# Mutating a nanobody against prefoldin subunit 2

The target is prefoldin subunit 2 from diatoms (Bacillariophyta): MATTAVPQAVAQKYRELTQDCQQLMSKIAELETDRNEHKLVEETLEPLDPDRRAFRLVGGVLVERTVKEVLPSVRTNRENMEKVIGNLTERLNTKQKETAEFRKKHNLVEGKDPRT

The starting binder is a 125-residue nanobody: DVQLVESGGGSVQAGGSLRLSCAASGKTSTIKIMGWFRQAPGKEREGVAAGNRYLDETYYADSVKGRFTVSLDNAENTVYLQMNSLKPEDTALYYCAASTWFSDDPLDPAGYAYWGQGTQVTVSS

Here is the predicted structure of the unmutated complex.
Amino acid sequence: MATTAVPQAVAQKYRELTQDCQQLMSKIAELETDRNEHKLVEETLEPLDPDRRAFRLVGGVLVERTVKEVLPSVRTNRENMEKVIGNLTERLNTKQKETAEFRKKHNLVEGKDPRT
Amino acid sequence: DVQLVESGGGSVQAGGSLRLSCAASGKTSTIKIMGWFRQAPGKEREGVAAGNRYLDETYYADSVKGRFTVSLDNAENTVYLQMNSLKPEDTALYYCAASTWFSDDPLDPAGYAYWGQGTQVTVSS
């Protein structure tokens, strides 16, 4: 008995915890990409004449607008994405601590499926 | 892109309940907010309820607060609208909508790029 098999309930919980972390990290990375794209559009539009023609994507369709129509909405969406990223980052930090505590409690190896 | 299919509409007497469903398909990972809108004859389309897919936050028009509940099933890419204590003024064509943005006002139809065909809800006295 050099190695004791991990109970199925413990293995399942650990898999759930690690999957939750991975999903949060993936969501954060996806939103950071979208946020950076919005920031680039915002920086491009900011010095332009407010009446200058600008296009906005609405569901994959370009809609002709002006800078003064587009810039506030792009800025607001970027700001809202930053709030969501912040919230998800807090959830990730909490879940990572929970996962680390669960791993210590059950003597698990980081990043490994306990059933292999 | 995203396709939305509503179901669950129908006729009910005042005080009754209905549950609407909207299944999303296609590039559903791009969806950030799902919402329910309605349009009665002779009126403009108005926001009813919406849910933030990332934060699990919900938003309601004042006229439906306490009676309607929006919920999201992210695993099934489905949004629901539970409508209780229905009134004749709730009679409308109900639309499901999806947004790829986190707009200021989840009940503003201008923030939504994808729309279902609508499902009729009729509430009789």

Numbering runs sequentially along each chain and follows no antibody scheme. The site is largely helical, with the target's hydrophobic L31, M81 and V84 bordered by polar residues such as K27, D34, N77 and N80. All three of the nanobody's binding loops, CDR1 to CDR3, reach this surface.

Every structure and effect on binding described here is computed, not measured. Each variant is made from the best design so far, called the incumbent.

1. The first variant combines Y54R, L55F and Y114W. In CDR2, Y54 rests against target K27, L31 and V84, L55 meets V84 and N87, and both form backbone hydrogen bonds with target R91. Y114 in CDR3 has no lasting contact. Introducing these mutations sharply lowers predicted affinity. No reliable binding pose emerges, and the loss cannot be assigned to any one change.

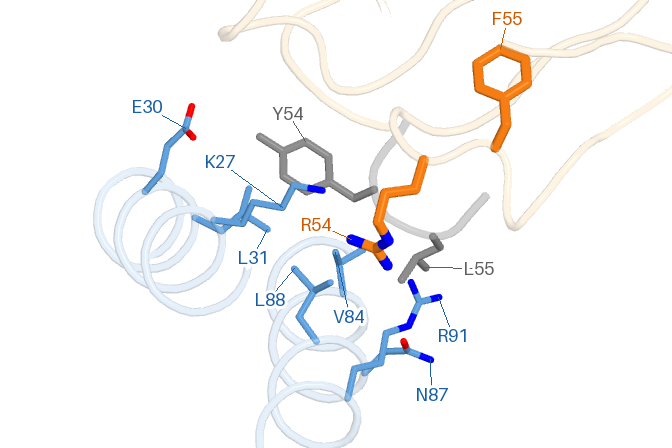
Y54R and L55F are overlaid on the earlier pose near target K27, L31, V84 and N87, with old side chains gray, new ones orange and target residues blue. Dashes in these pictures mark polar contacts in a single prediction; only those that persist from model to model count as bonds in the text.

2. This variant carries I31L, K32R and Y54F. In CDR1, I31 has no stable target partner, while K32 touches target L31 and forms a salt bridge with D34. Y54 lies on target K27, L31 and V84. Predicted binding is on par with that of the incumbent, which stays. R32 pairs with target E30 and D34, and F54 still covers K27 and L31. Preserving the charge and the aromatic ring probably makes the set tolerable.

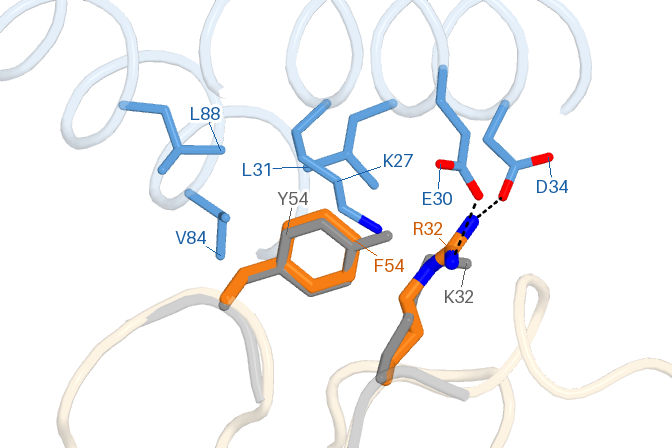
Y54F and K32R are shown with target K27, E30, L31 and D34.

3. S103T adds a methyl group to a CDR3 serine that grazes target N77 and N80. According to the model, it likely enhances binding, and the variant becomes the incumbent. T103 makes no persistent contact, and binder F102 loses its backbone hydrogen bond with target N77, so the contacts do not explain the gain.

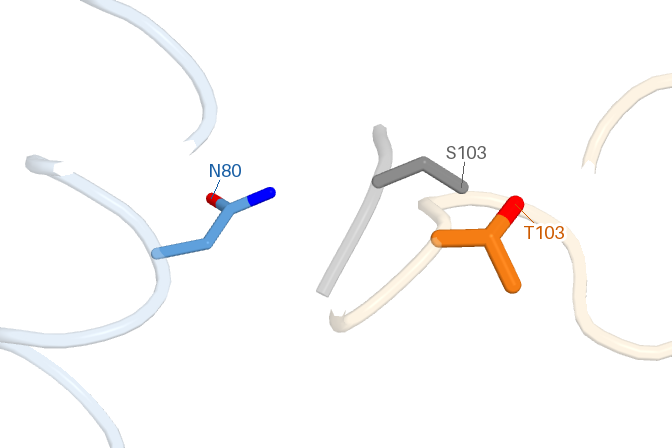
S103T is shown beside target N80.

4. Y54N replaces a tyrosine that now lies against target K27, L31 and L88 and hydrogen-bonds to E30. The variant is predicted to be a far worse binder than the incumbent. It has no dependable pose; asparagine is probably too short and polar to cover the leucines.

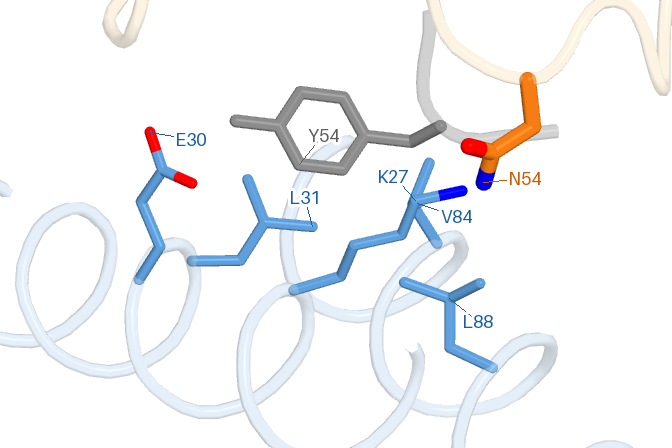
Y54N is overlaid on the earlier pose near target K27, E30, L31 and L88.

5. Y54I puts a branched aliphatic side chain in place of the same ring, beside target K27, E30, L31 and L88. The mutation decreases computed affinity. I54 only brushes target K27, L31, V84 and L88. Elsewhere, binder K32 loses target L31 and F102 loses its packing against N80, although CDR3 gains contacts with V74, N77 and N80. Hydrophobicity alone seems unable to replace the ring's reach and flat face.

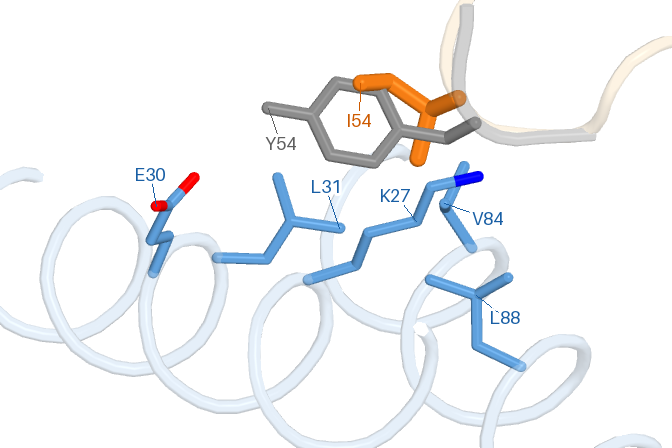
Y54I is shown among target K27, E30, L31, V84 and L88.

6. F102A removes the ring from a CDR3 residue that nestles among target L31, N80, M81 and V84, with a backbone hydrogen bond to N80. Modelled binding is much worse than the incumbent's. The binder cannot be placed with confidence, presumably because a methyl group leaves the hydrophobic patch unfilled.

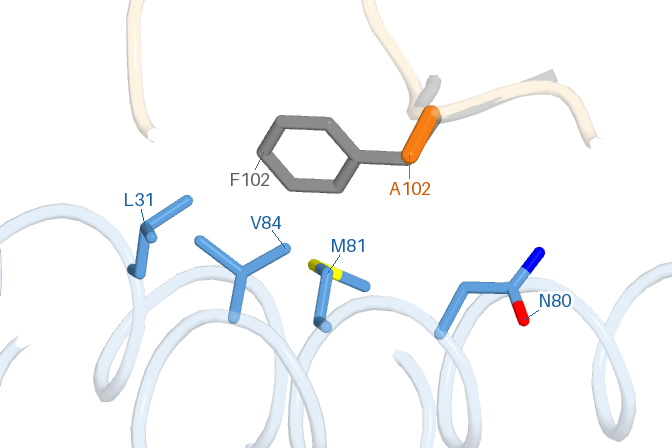
F102A is overlaid on the earlier pose near target L31, N80, M81 and V84.

7. D104H replaces a CDR3 aspartate that makes only glancing contact with target N80. The calculation suggests that it diminishes binding. H104 skims target T76, and binder F102 regains its backbone hydrogen bond with target N77. Neither change accounts for the decline.

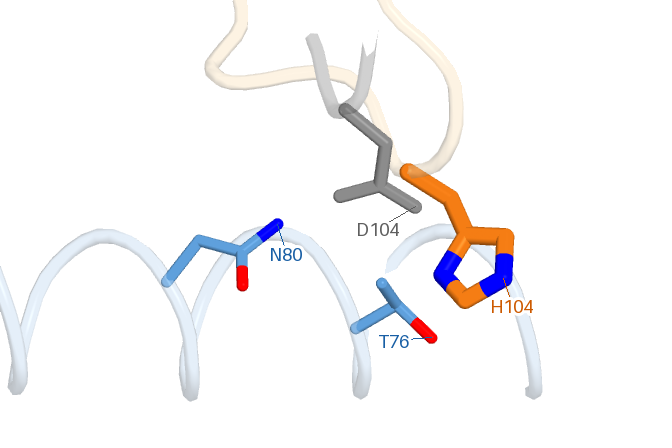
D104H is shown with target T76 and N80.

8. Y54R, now made alone, exchanges the tyrosine contacting target K27, E30, L31 and L88 for a long, positive side chain. The variant is expected to be a much poorer binder than the incumbent. No convincing pose results. Although arginine could in principle pair with target E30, its charge may sit badly beside K27 and the leucines.

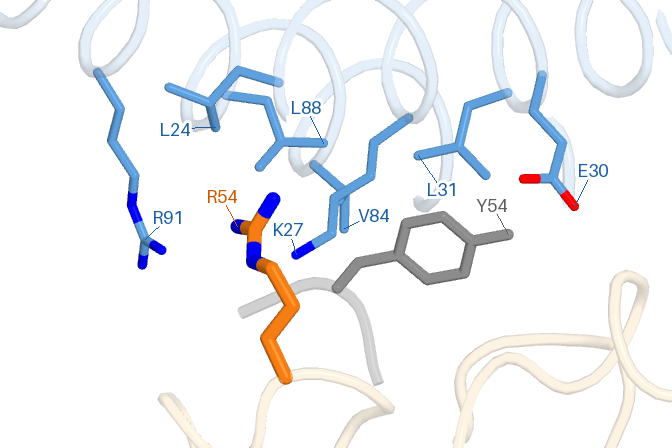
Y54R is overlaid on the earlier pose near target K27, E30, L31 and L88.

9. T30R and I33Y in CDR1 accompany A110K in CDR3. None of the original residues contacts the target consistently. Together the mutations increase predicted affinity, and all three join S103T in the new incumbent. R30 forms salt bridges with target D34 and E37, while Y33 and K110 find no stable target partner. Binder K32 also reaches target M81, W101 reaches V74, and F102 recovers its backbone hydrogen bond with N77. Charge pairing by R30 is a plausible cause, but no variant isolates it.

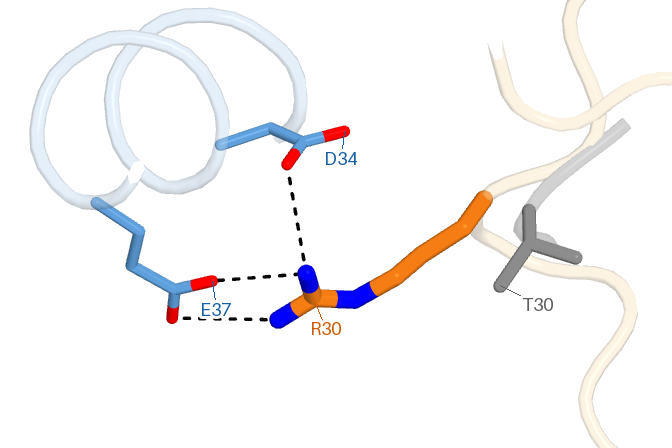
T30R is shown with target D34 and E37.

10. Y54K replaces the tyrosine that lies along target K27, L31 and L88, hydrogen-bonds to E30 and now has a backbone hydrogen bond with K27. Computed binding falls far below the incumbent's. The pose is uncertain, but lysine probably shares arginine's drawbacks: no aromatic ring, and a positive charge near target K27.

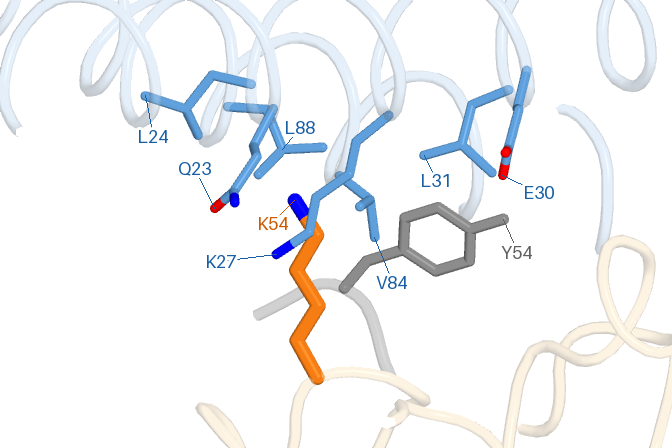
Y54K is overlaid on the earlier pose near target K27, E30, L31 and L88.

11. A113N alters a CDR3 alanine with no regular target contact. By the model's estimate, it likely has little effect on binding, and the incumbent stays. N113 forms a backbone-to-backbone hydrogen bond with G59 in a target loop. Such a bond may do little more than replace bonds to water.

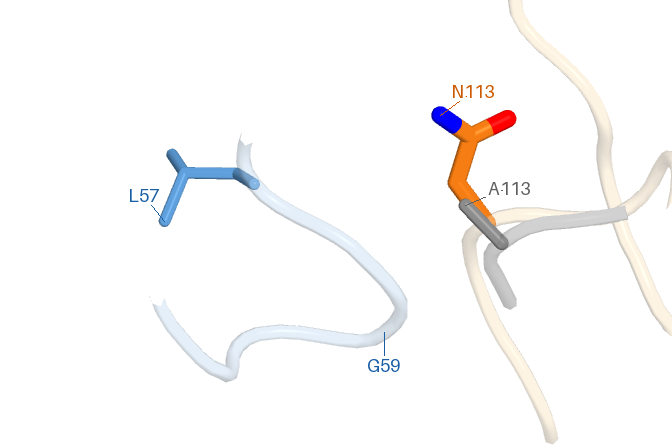
A113N is shown near target L57 and G59.

12. F102G strips the side chain from the residue that fits against target L31, N80, M81 and V84, with backbone hydrogen bonds to N77 and N80. The variant is modelled as a far weaker binder than the incumbent. It has no well-defined pose. As with alanine, lost packing is the likely cause, perhaps compounded by a more flexible loop.

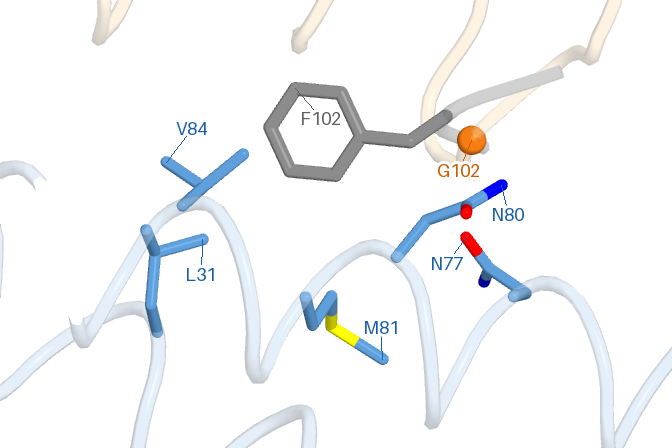
F102G is overlaid on the earlier pose near target L31, N77, N80, M81 and V84.

13. W101V shrinks a CDR3 tryptophan that leans on target S73, V74 and N77. Introducing it raises predicted affinity, and the variant becomes the incumbent. V101 keeps only the N77 contact. Binder S29 now touches target E30, while F102 loses its backbone hydrogen bond with N77. The smaller residue may let the nanobody settle more comfortably, though the contacts alone do not establish this.

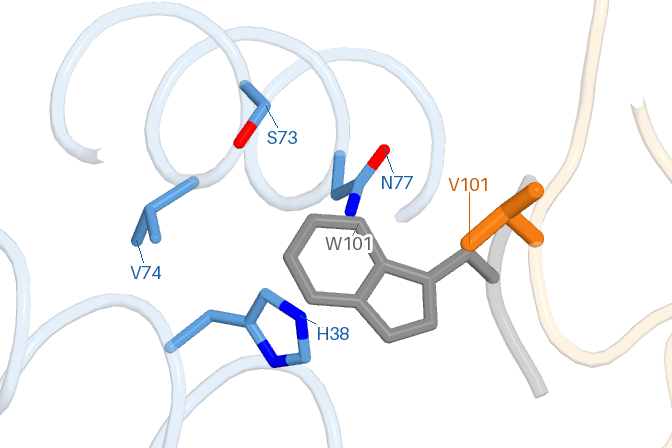
W101V is shown with target H38, S73, V74 and N77.

14. Y54K is made again on the new incumbent, where the tyrosine keeps the same contacts with target K27, E30, L31 and L88. Predicted binding is far worse than the incumbent's. Again no trustworthy pose appears, suggesting that the change in CDR3 does not relax the preference at binder position 54.

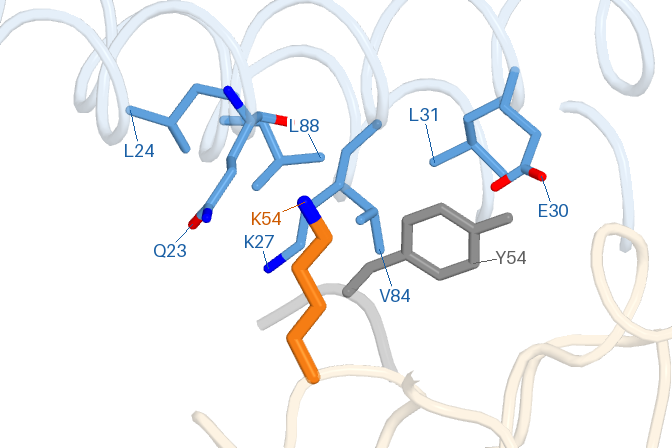
Y54K is overlaid on the earlier pose among target Q23, L24, K27, E30, L31 and L88.

15. This variant combines S29H, R53D and F102N. S29 in CDR1 touches target E30, R53 in CDR2 forms a salt bridge with it, and F102 sits among target L31, N80, M81 and V84. The model indicates that the set greatly diminishes binding, and the incumbent stays. The pose is unresolved. Losing the F102 ring could suffice, and D53 might repel target E30, but their effects cannot be separated.

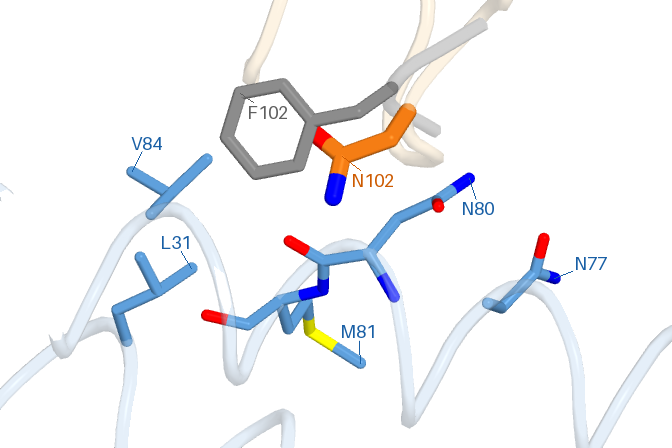
F102N is overlaid on the earlier pose near target L31, N77, N80, M81 and V84.

The best design overall is variant 13, which carries T30R, I33Y, W101V, S103T and A110K. Its interface is modelled with confidence, and it is predicted to bind far better than the starting nanobody.

Its sequence is: DVQLVESGGGSVQAGGSLRLSCAASGKTSRIKYMGWFRQAPGKEREGVAAGNRYLDETYYADSVKGRFTVSLDNAENTVYLQMNSLKPEDTALYYCAASTVFTDDPLDPKGYAYWGQGTQVTVSS

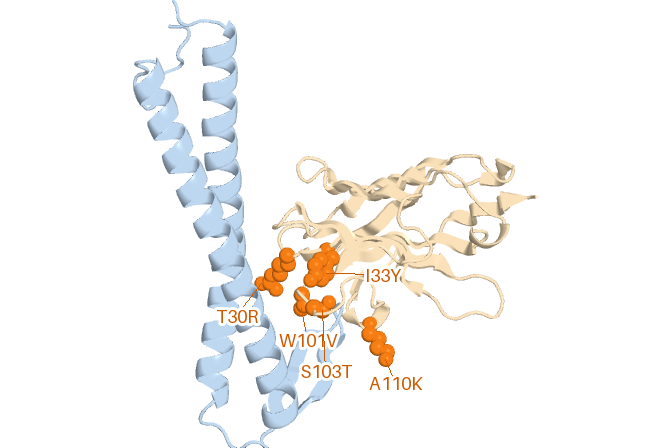
The final complex shows the target in pale blue and the binder in pale orange, with side chains that differ from the start as orange spheres.

Against this target, the predictions favor aromatic anchors at binder positions 54 and 102. F102 covers target L31, M81 and V84, while Y54 covers K27, L31 and L88, with binder L55 alongside. Phenylalanine appears tolerable at 54, though it is tested only in combination.

Around these anchors, the favored design matches charges: binder R30, K32 and R53 pair with target E37, D34 and E30, respectively, and binder D56 pairs with target K27. In CDR3, the predictions prefer valine to tryptophan at 101, threonine to serine at 103 and aspartate to histidine at 104.

The changes to avoid, on these predictions, are removing the ring at binder position 102 and placing arginine, lysine or asparagine at 54, where isoleucine also carries a cost, though a smaller one.